Client: The site I'm interested in on bacterial peptide deformylase includes a cysteine that helps hold the enzyme's catalytic metal.

The target is: MAVRFIREDGDEILRKVSKKVDVIDERIKTLLDDMAETMYAANGVGLAAPQVGVLKRVVVIDVGDGLMELINPEIVEQEGEQIDIEGCLSIPGVAGEVKRPARVVVEALNREGEKITVEGKELLAVALCHEIDHLDGILFTDKVIRFIDEDEMERRRENKRRNKIRQNKG

The starting nanobody is: QVQLVESGGGLVQPGGSLRLSCAASRSLLRFLEVGWYRQAPGKERESVASHFIRKKPTYADSVKGRFTISRDNAKNTVYLQMNSLKPEDTAVYYCTTRYAYAPFLSWGQGTQVTVSS

The two are predicted to dock like this:
């Protein structure tokens, strides 16, 4: 189990389409373990294999309910809409509002090759869509409806610091 | 964006207790982290308690054993139980959250806690 290097925007691998896993062997199981360790070390809620330089249809997700490992995931149902703030470990310093389905159903294989079905709502729906998009070379920035830029975030921090200084003078 | 509204502050004698509440306008399940910061007169804002969704709560050394962060996901509410309060705990207390994918914290307006004899 090892932390892997996260590829960042500008790396062409992030735009390639990942290939299906035909055989779940020890290399795929090691990839799953490494991706989970990499995701946790970066305080992320999801990671897709292209982000660690591997063009396989593999994602890991943990939105607080435990580690979810998905091999060859496909969205087979989607319903409704939600807007949430997204960022990406591969695009540091960038965040934006993205519209996603409110509910998705994903079919995949687990690490033992067993078929599983996952229903995602709220954050899990966002994470499923975000990570599966990576497998098709799609970044969240392609779908942003409103960016939240770095200068705006710094202004928010500075305004709070300025308010503290003003309180000291009162 | 999320709106955070703190309540439960006030004046209390040393050794007393208060429970702060923070109502969030969105489900707490959207956040990687919830937390509490405070700012005393003449001091920098400091983290008091933090709870990442996959980790045990962490606390500033000055409040360990006295303060407890918790949450009620059904009510979209974050709590700070403050026991054995000291004059040094006097500050404005801010509720914070961070969206799972966002690189910044969202902040409430704050609630005043004053500990004086």
């Amino acid at each position: 189990m090892a932390v892997r290097f996260i590829r960042e925007d500008g790396d062409e691998i992030l735009r390639k389409v990942s290939k299906k896993v035909d055989v779940i062997d020890e290399r795929i199981k090691t990839l799953l373990d490494d991706m989970a360790e990499t995701m946790y070390a970066a305080n992320g809620v999801g990671l897709a294999a292209p982000q660690v330089g591997v063009l396989k249809r593999v994602v890991v997700i943990d939105v607080g309910d435990g580690l979810m490992e998905l091999i060859n995931p496909e969205i087979v149902e989607q319903e409704g809409e939600q807007i949430d703030i997204e960022g990406c470990l591969s695009i540091p310093g960038v965040a934006g509002e993205v519209k996603r389905p409110a509910r998705v159903v994903v079919e995949a294989l687990n690490r033992e090759g067993e078929k599983i079905t996952v229903e995602g709502k709220e954050l899990l729906a966002v994470a499923l869509c975000h990570e599966i998009d990576h497998l098709d070379g799609i970044l969240f920035t392609d779908k942003v409806i409103r960016f939240i830029d770095e200068d705006e975030m710094e202004r928010r921090r500075e305004n709070k610091r300025r308010n503290k200084i003003r309180q000291n003078k009162g | 964006q999320v709106q955070l509204v703190e309540s439960g502050g006030g004046l209390v004698q040393p050794g007393g207790s208060l429970r702060l509440s923070c109502a969030a306008s969105r489900s707490l399940l959207r956040f990687l982290e919830v937390g509490w910061y405070r700012q005393a007169p003449g001091k920098e804002r400091e983290s008091v308690a933090s709870h990442f969704i996959r980790k045990k709560p962490t606390y500033a050394d000055s409040v360990k054993g006295r303060f407890t962060i918790s949450r009620d996901n059904a009510k979209n509410t974050v709590y700070l139980q403050m026991n054995s309060l000291k004059p040094e705990d006097t500050a404005v207390y801010y509720c914070t959250t961070r969206y799972a994918y966002a690189p910044f914290l969202s902040w409430g307006q704050g609630t005043q806690v004053t500990v004086s004899s």

Consultant: Every structure and binding effect we discuss is computed, and none is measured. Numbering runs sequentially along each chain, without an antibody numbering scheme.

Client: The first trial is L32W/Y99E. The binder's Leu32, in CDR1, rests against target Asn43, and its Tyr99, in CDR3, lies on target Asp84 and Ile85.

Consultant: The pair is predicted to be very harmful, leaving no reliable binding pose. Glutamate might repel Asp84, or tryptophan might be too bulky, but their effects can't be separated.

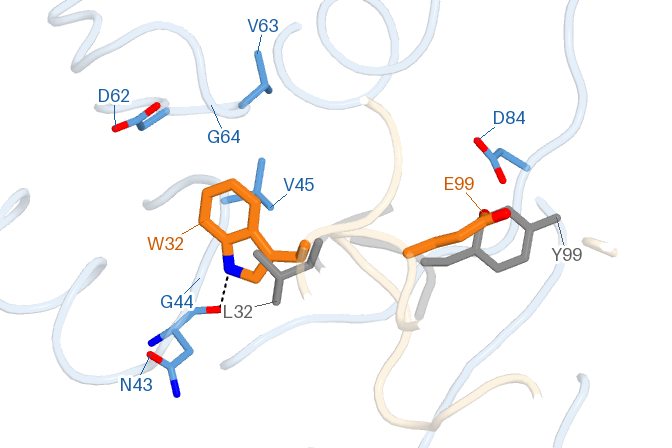
L32W/Y99E is shown near target Asn43, Val45 and Asp84, with old side chains gray, new ones orange and target residues blue. These views use one predicted model apiece and draw its polar contacts as dashes; a bond that most other predictions lack is treated as absent in the text.

Client: Back on the starting design, what about L29N/F52I/R54Y? Leu29 grazes target Glu122 and Leu123. In CDR2, Phe52 brushes target Asn43, while Arg54 contacts target Tyr40 and Asp62 and hydrogen-bonds to the Gly44 and Asp62 backbones.

Consultant: This is predicted to be helpful and becomes the running best. The pose shifts, Ile52 settles against Asn43, and Tyr54 covers Tyr40, Asn43, Gly44 and Asp62, keeping the Gly44 bond. Asn29 stays peripheral. A snugger CDR2 may explain the gain, though no single edit can be credited.

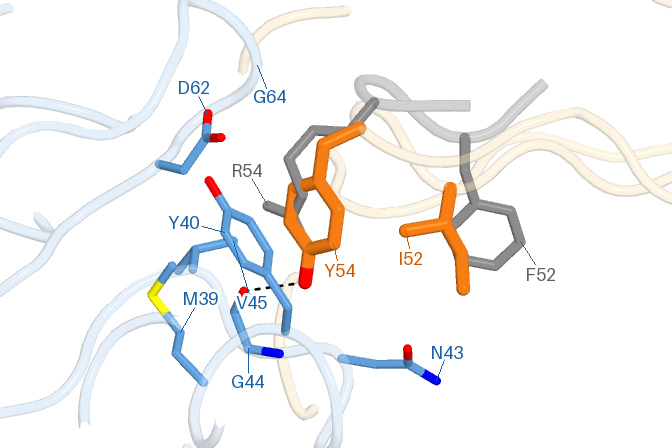
R54Y and F52I appear beside target Tyr40, Asn43, Gly44 and Asp62.

Client: Next is N29Y/Y101F/F104T. Asn29 skims target Glu122 and Leu123. In this pose, CDR3's Tyr101 touches target Gly44, Val45, Gly87, Cys88 and Leu89, hydrogen-bonding to the Val45 and Gly46 backbones. Binder Phe104 meets target Ile85, Ile148 and Met153.

Consultant: Together they are predicted to be strongly harmful. Tyr29 makes little contact, Phe101 sits by target Ala127 and His130 with backbone bonds to Gly87 and Cys88, and Thr104 has no lasting partner. Losing the hydroxyl at 101 or the hydrophobic ring at 104 could each matter.

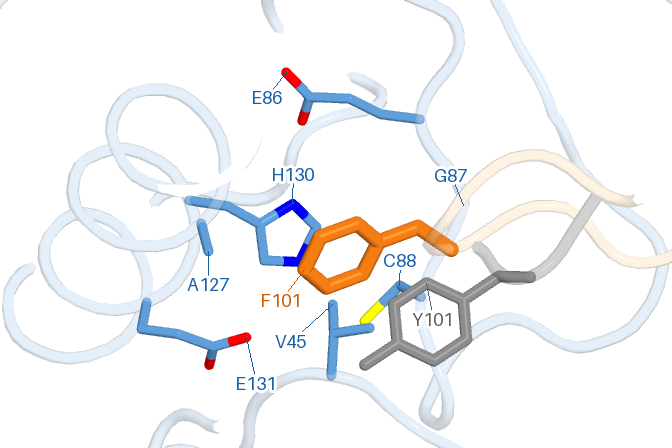
Y101F is shown among target Val45, Gly87, Cys88, His130 and Glu131.

Client: And Y99T alone, replacing the ring that lies on target Asp84 and Ile85?

Consultant: It is predicted to be very harmful. Threonine hardly reaches either residue, the pose moves, and binder Arg26 loses its hydrogen bond to the target's Ile83 backbone. The broad ring probably braces the binder against this strand.

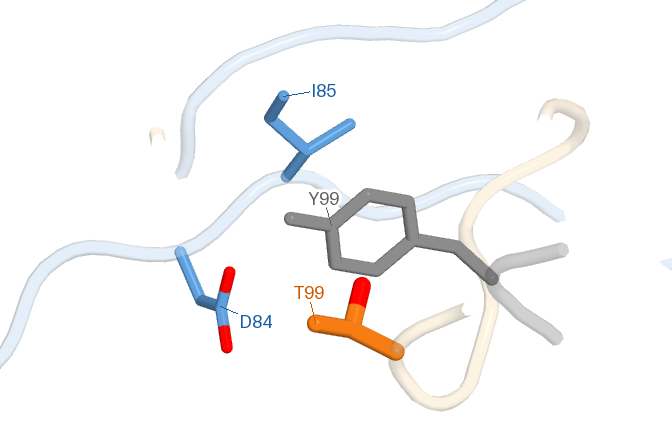
Y99T is shown beside target Asp84 and Ile85.

Client: How does R30P/I53D fare? CDR1's Arg30 hydrogen-bonds to target Gln82, forms a salt bridge with Asp84 and touches Glu122. CDR2's Ile53 rests on target Val63 and Gly64.

Consultant: That combination is predicted to be severely harmful, and no dependable pose emerges. Proline can't supply arginine's polar contacts, and aspartate brings charge to a nonpolar patch, so either could be responsible.

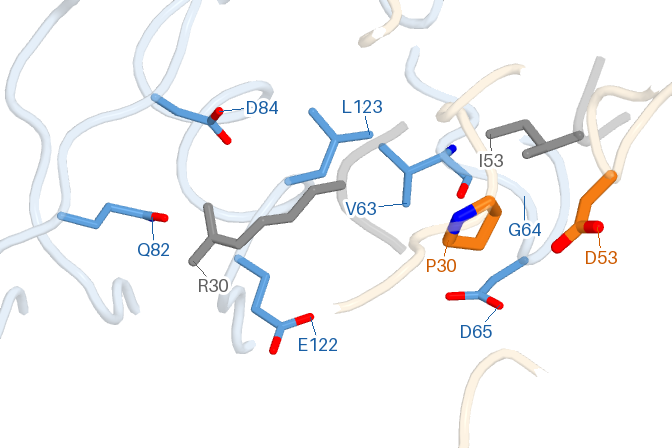
R30P/I53D is laid onto the earlier design's pose, near target Val63, Gly64, Gln82 and Asp84.

Client: What about Y54P? Tyr54 spans target Tyr40, Asn43, Gly44 and Asp62, bonding to the Gly44 backbone.

Consultant: Proline here is predicted to be harmful. It keeps only the Tyr40 contact, which suggests this surface needs a longer side chain able to donate a hydrogen bond.

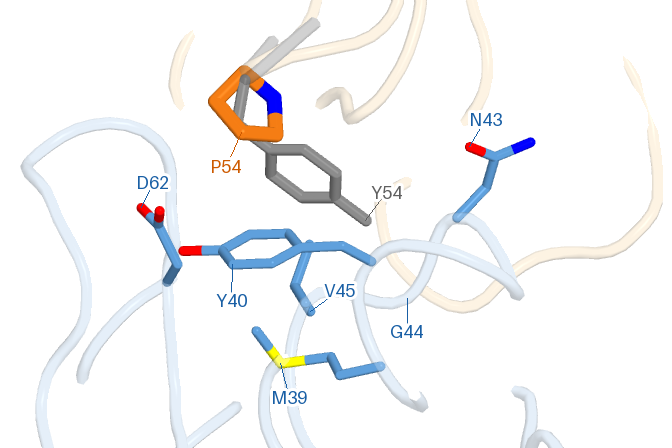
Y54P appears with target Tyr40, Asn43, Gly44 and Asp62.

Client: A100G removes a CDR3 methyl group where alanine sits against target Val45. What happens?

Consultant: The edit is predicted to be helpful and joins the running best. Gly100 only grazes target Val45 and Leu123, but binder Tyr101 gains contact with Leu123, and binder Asn29 hydrogen-bonds to target Glu122. Glycine may give the loop room or flexibility to seat the neighbouring ring.

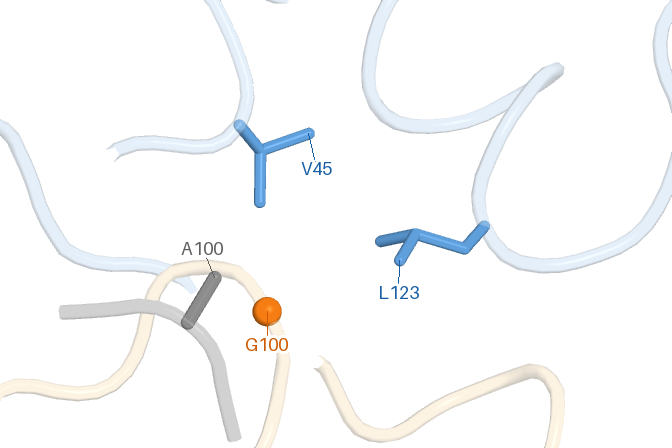
A100G is shown next to target Val45 and Leu123.

Client: Then Y101T. Tyr101 now nestles among target Val45, Glu86, Gly87, Leu123, Val126, Ala127 and His130, with a backbone-to-backbone bond to Gly87 and a hydrogen bond to Glu131.

Consultant: This one is predicted to be highly harmful. The pose shifts, and threonine manages only contact with Val45 and a bond to the Gly87 backbone. It seems too short to fill the pocket or reach Glu131.

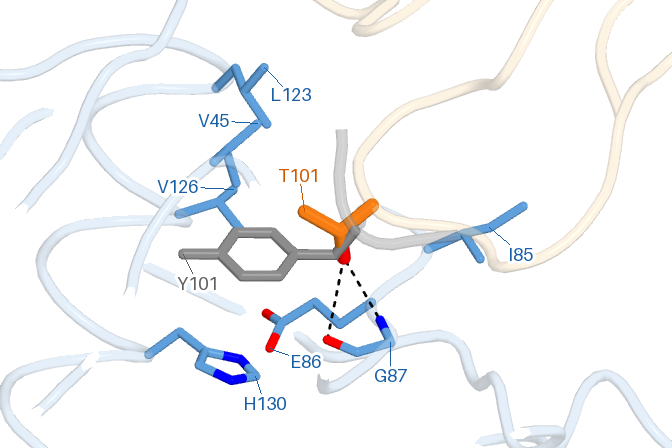
Y101T is shown with target Val45, Gly87, Leu123, Val126 and His130.

Client: What of S27R/K55T? CDR1's Ser27 lightly touches target Glu122, and CDR2's Lys55 hydrogen-bonds to target Asn43 and the Tyr40 backbone.

Consultant: The pair is predicted to be very harmful, with no trustworthy placement of the binder. Threonine may fall short of lysine's partners, or arginine may crowd CDR1.

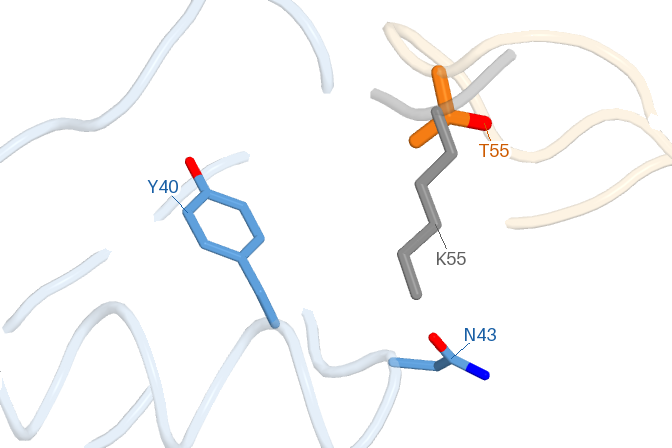
K55T is overlaid on the earlier design's pose, beside target Tyr40 and Asn43.

Client: And L32S? In the running best, Leu32 leans on target Val45.

Consultant: Serine is predicted to be harmful. It scarcely reaches Val45, and the lost hydrophobic contact presumably outweighs binder Tyr54's added interactions with target Asn43 and Gly44.

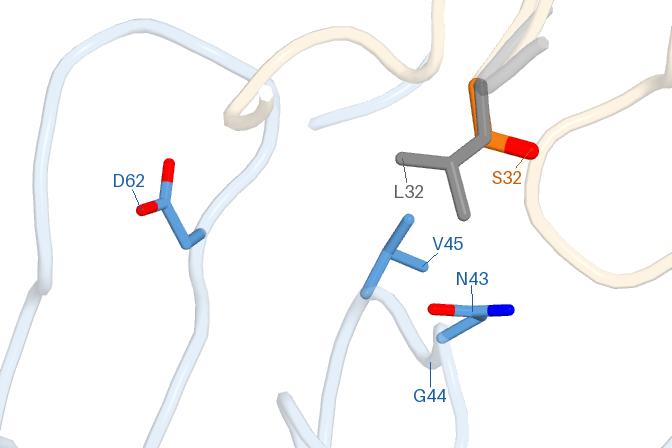
L32S appears near target Asn43, Gly44, Val45 and Asp62.

Client: R30A replaces the arginine that bonds to target Gln82 and pairs with Asp84. How does that go?

Consultant: It is predicted to be strongly harmful. Alanine loses those interactions and merely brushes target Leu123, so position 30 probably helps fasten CDR1 to the strand.

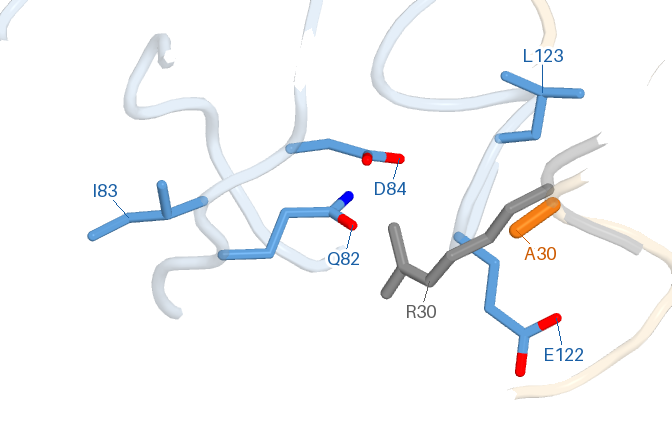
R30A is shown with target Gln82, Asp84, Glu122 and Leu123.

Client: What about R30Y/L32S? Again, Arg30 engages target Gln82 and Asp84, and binder Leu32 touches target Val45.

Consultant: The combination is predicted to be helpful, and both edits enter the running best. Tyr30 keeps a hydrogen bond to Gln82 and lies against target Asp84 and Glu122, while Ser32 grazes Val45. Since L32S alone is a predicted setback, the gain points to R30Y. Apparently a ring that also hydrogen-bonds can more than replace the salt bridge.

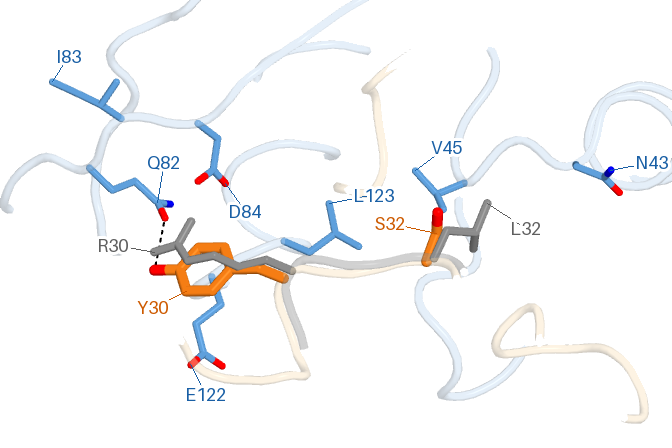
R30Y/L32S is shown near target Val45, Gln82, Asp84 and Glu122.

Client: Next comes S27T/Y30L/A102W. Ser27 now hydrogen-bonds to target Glu122, binder Tyr30 engages target Gln82, Asp84 and Glu122, and CDR3's Ala102 touches target Ile85.

Consultant: These are predicted to be severely harmful, and the pose becomes uncertain. Leucine's side chain can't bond to Gln82, and tryptophan may not fit against Ile85, but no edit is isolated.

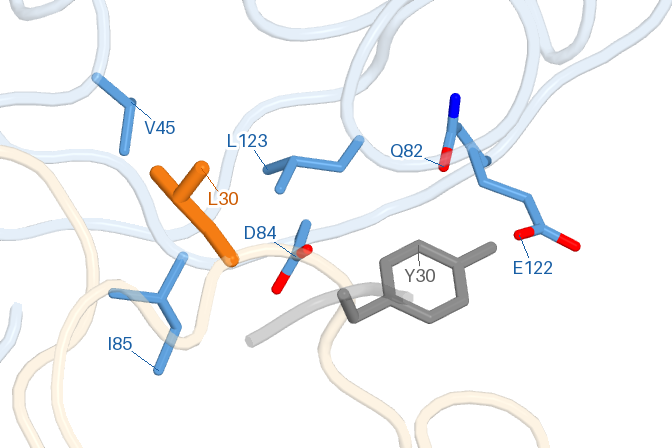
Y30L appears beside target Gln82, Asp84 and Glu122.

Client: And R98K? Arg98, in CDR3, has no stable contact with the target.

Consultant: That is predicted to be harmless, with essentially no change, so the running best keeps arginine. Lysine finds no steady partner either and preserves the charge, which may be why it is tolerated, although binder Arg26 loses its bond to target Ile83.

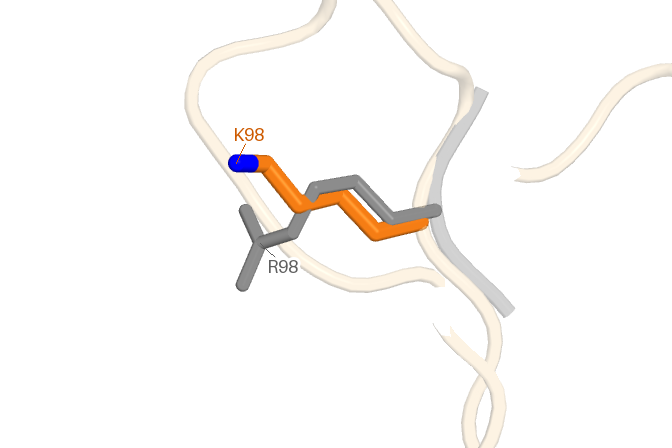
R98K is shown with no target residue close enough to draw.

Client: What about S32G/Y54R/Y101F? Ser32 skims target Val45, binder Tyr54 covers the target's Tyr40 and Gly44 region, and binder Tyr101 fills the pocket, bonding to target Glu131.

Consultant: The set is predicted to be very harmful and yields no convincing pose. Phenylalanine lacks the hydroxyl for Glu131, a plausible cause, but glycine could loosen CDR1, and arginine at 54 may fit less snugly.

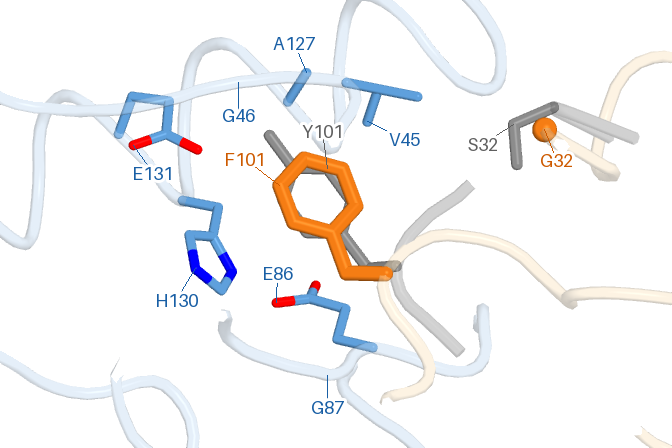
Y101F and S32G appear with target Val45, Gly87, His130 and Glu131.

Client: How about K55I/A102L/F104Y? Lys55 bonds to target Asn43, binder Ala102 touches target Ile85, and binder Phe104 lies among target Ile85, Ile148, Met153 and Arg156.

Consultant: Together they are predicted to be highly harmful, without a reliable pose to inspect. Isoleucine gives up the side-chain hydrogen bond, and the larger CDR3 residues might crowd Ile85, though the blame can't be apportioned.

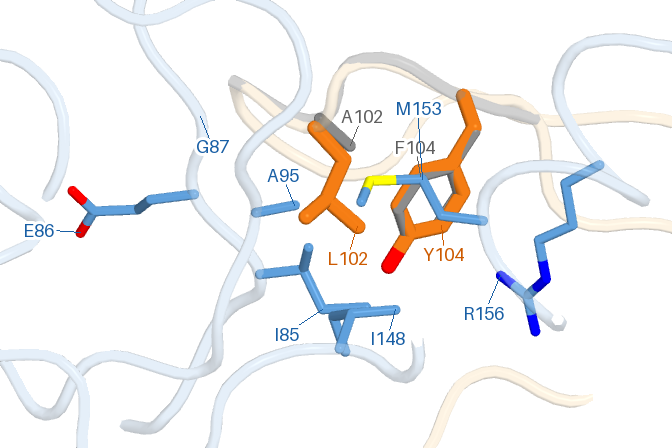
F104Y and A102L are laid onto the earlier design's pose, near target Ile85, Ile148, Met153 and Arg156.

Client: S106Y changes a CDR3 serine with no regular target partner. What follows?

Consultant: Tyrosine there is predicted to be strongly harmful. It only brushes target Ile85, while binder Arg26, Asn29 and Phe104 lose interactions with target Ile83, Glu122 and Ile148, respectively. The bulk may disturb the fit, but new hydrogen bonds also appear elsewhere, so the contacts don't fully explain so large a drop.

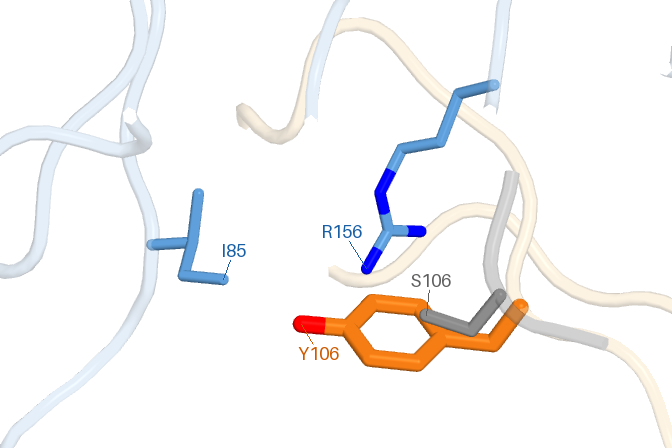
S106Y is shown beside target Ile85 and Arg156.

Client: And T58E, at a CDR2 threonine that makes no consistent target contact?

Consultant: It is predicted to be harmless, about level with the running best, and isn't carried forward. Glutamate also stays unengaged, which probably explains the neutral result.

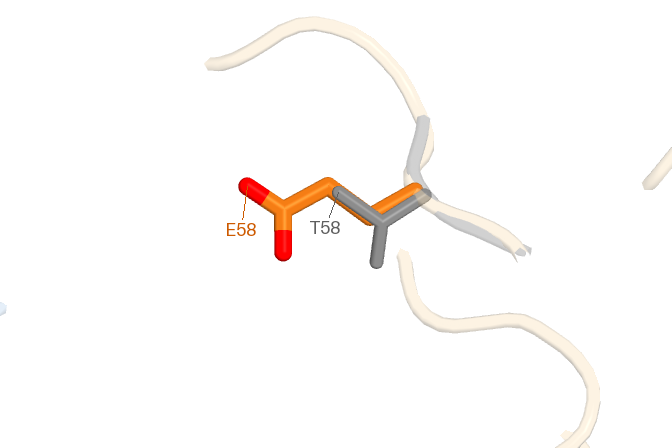
T58E is shown with no target residue within drawing range.

Client: Which design comes out best overall?

Consultant: The one carrying L29N/R30Y/L32S/F52I/R54Y/A100G. It is predicted to be far better than the start, with a confidently modelled interface.

Its sequence is: QVQLVESGGGLVQPGGSLRLSCAASRSLNYFSEVGWYRQAPGKERESVASHIIYKKPTYADSVKGRFTISRDNAKNTVYLQMNSLKPEDTAVYYCTTRYGYAPFLSWGQGTQVTVSS

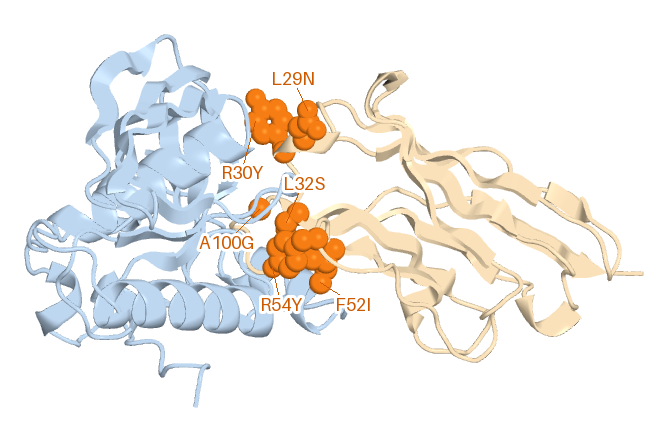
The whole final complex shows the target in pale blue and the binder in pale orange, with side chains that differ from the start as orange spheres.

Client: So what does this target want from a binder?

Consultant: In CDR3, the predictions favor Tyr101 reaching into the pocket by target Val45, His130 and Glu131, with a glycine beside it at 100. The case for a large side chain at 101 is direct, whereas phenylalanine appears only alongside other edits, so the hydroxyl's value is an inference. They also favor Tyr99 lying on target Asp84 and Ile85 and, less certainly, a small Ala102 and a hydrophobic Phe104.

In CDR1, they favor a long, hydrogen-bonding side chain at 30 that reaches target Gln82 and Asp84, with tyrosine ahead of arginine. Ser32 comes along with that edit and shows no benefit of its own. In CDR2, the favored arrangement has Tyr54 bonding to the target's Gly44 backbone, flanked by nonpolar Ile52 and Ile53 and by Lys55 bonding to target Asn43, though those flanking positions are judged only through combined edits.

The predictions argue against short side chains at binder positions 30, 54, 99 and 101, and against a bulky ring at 106. Positions 58 and 98, which lack steady contacts, tolerate the edits tried but offer no predicted gain.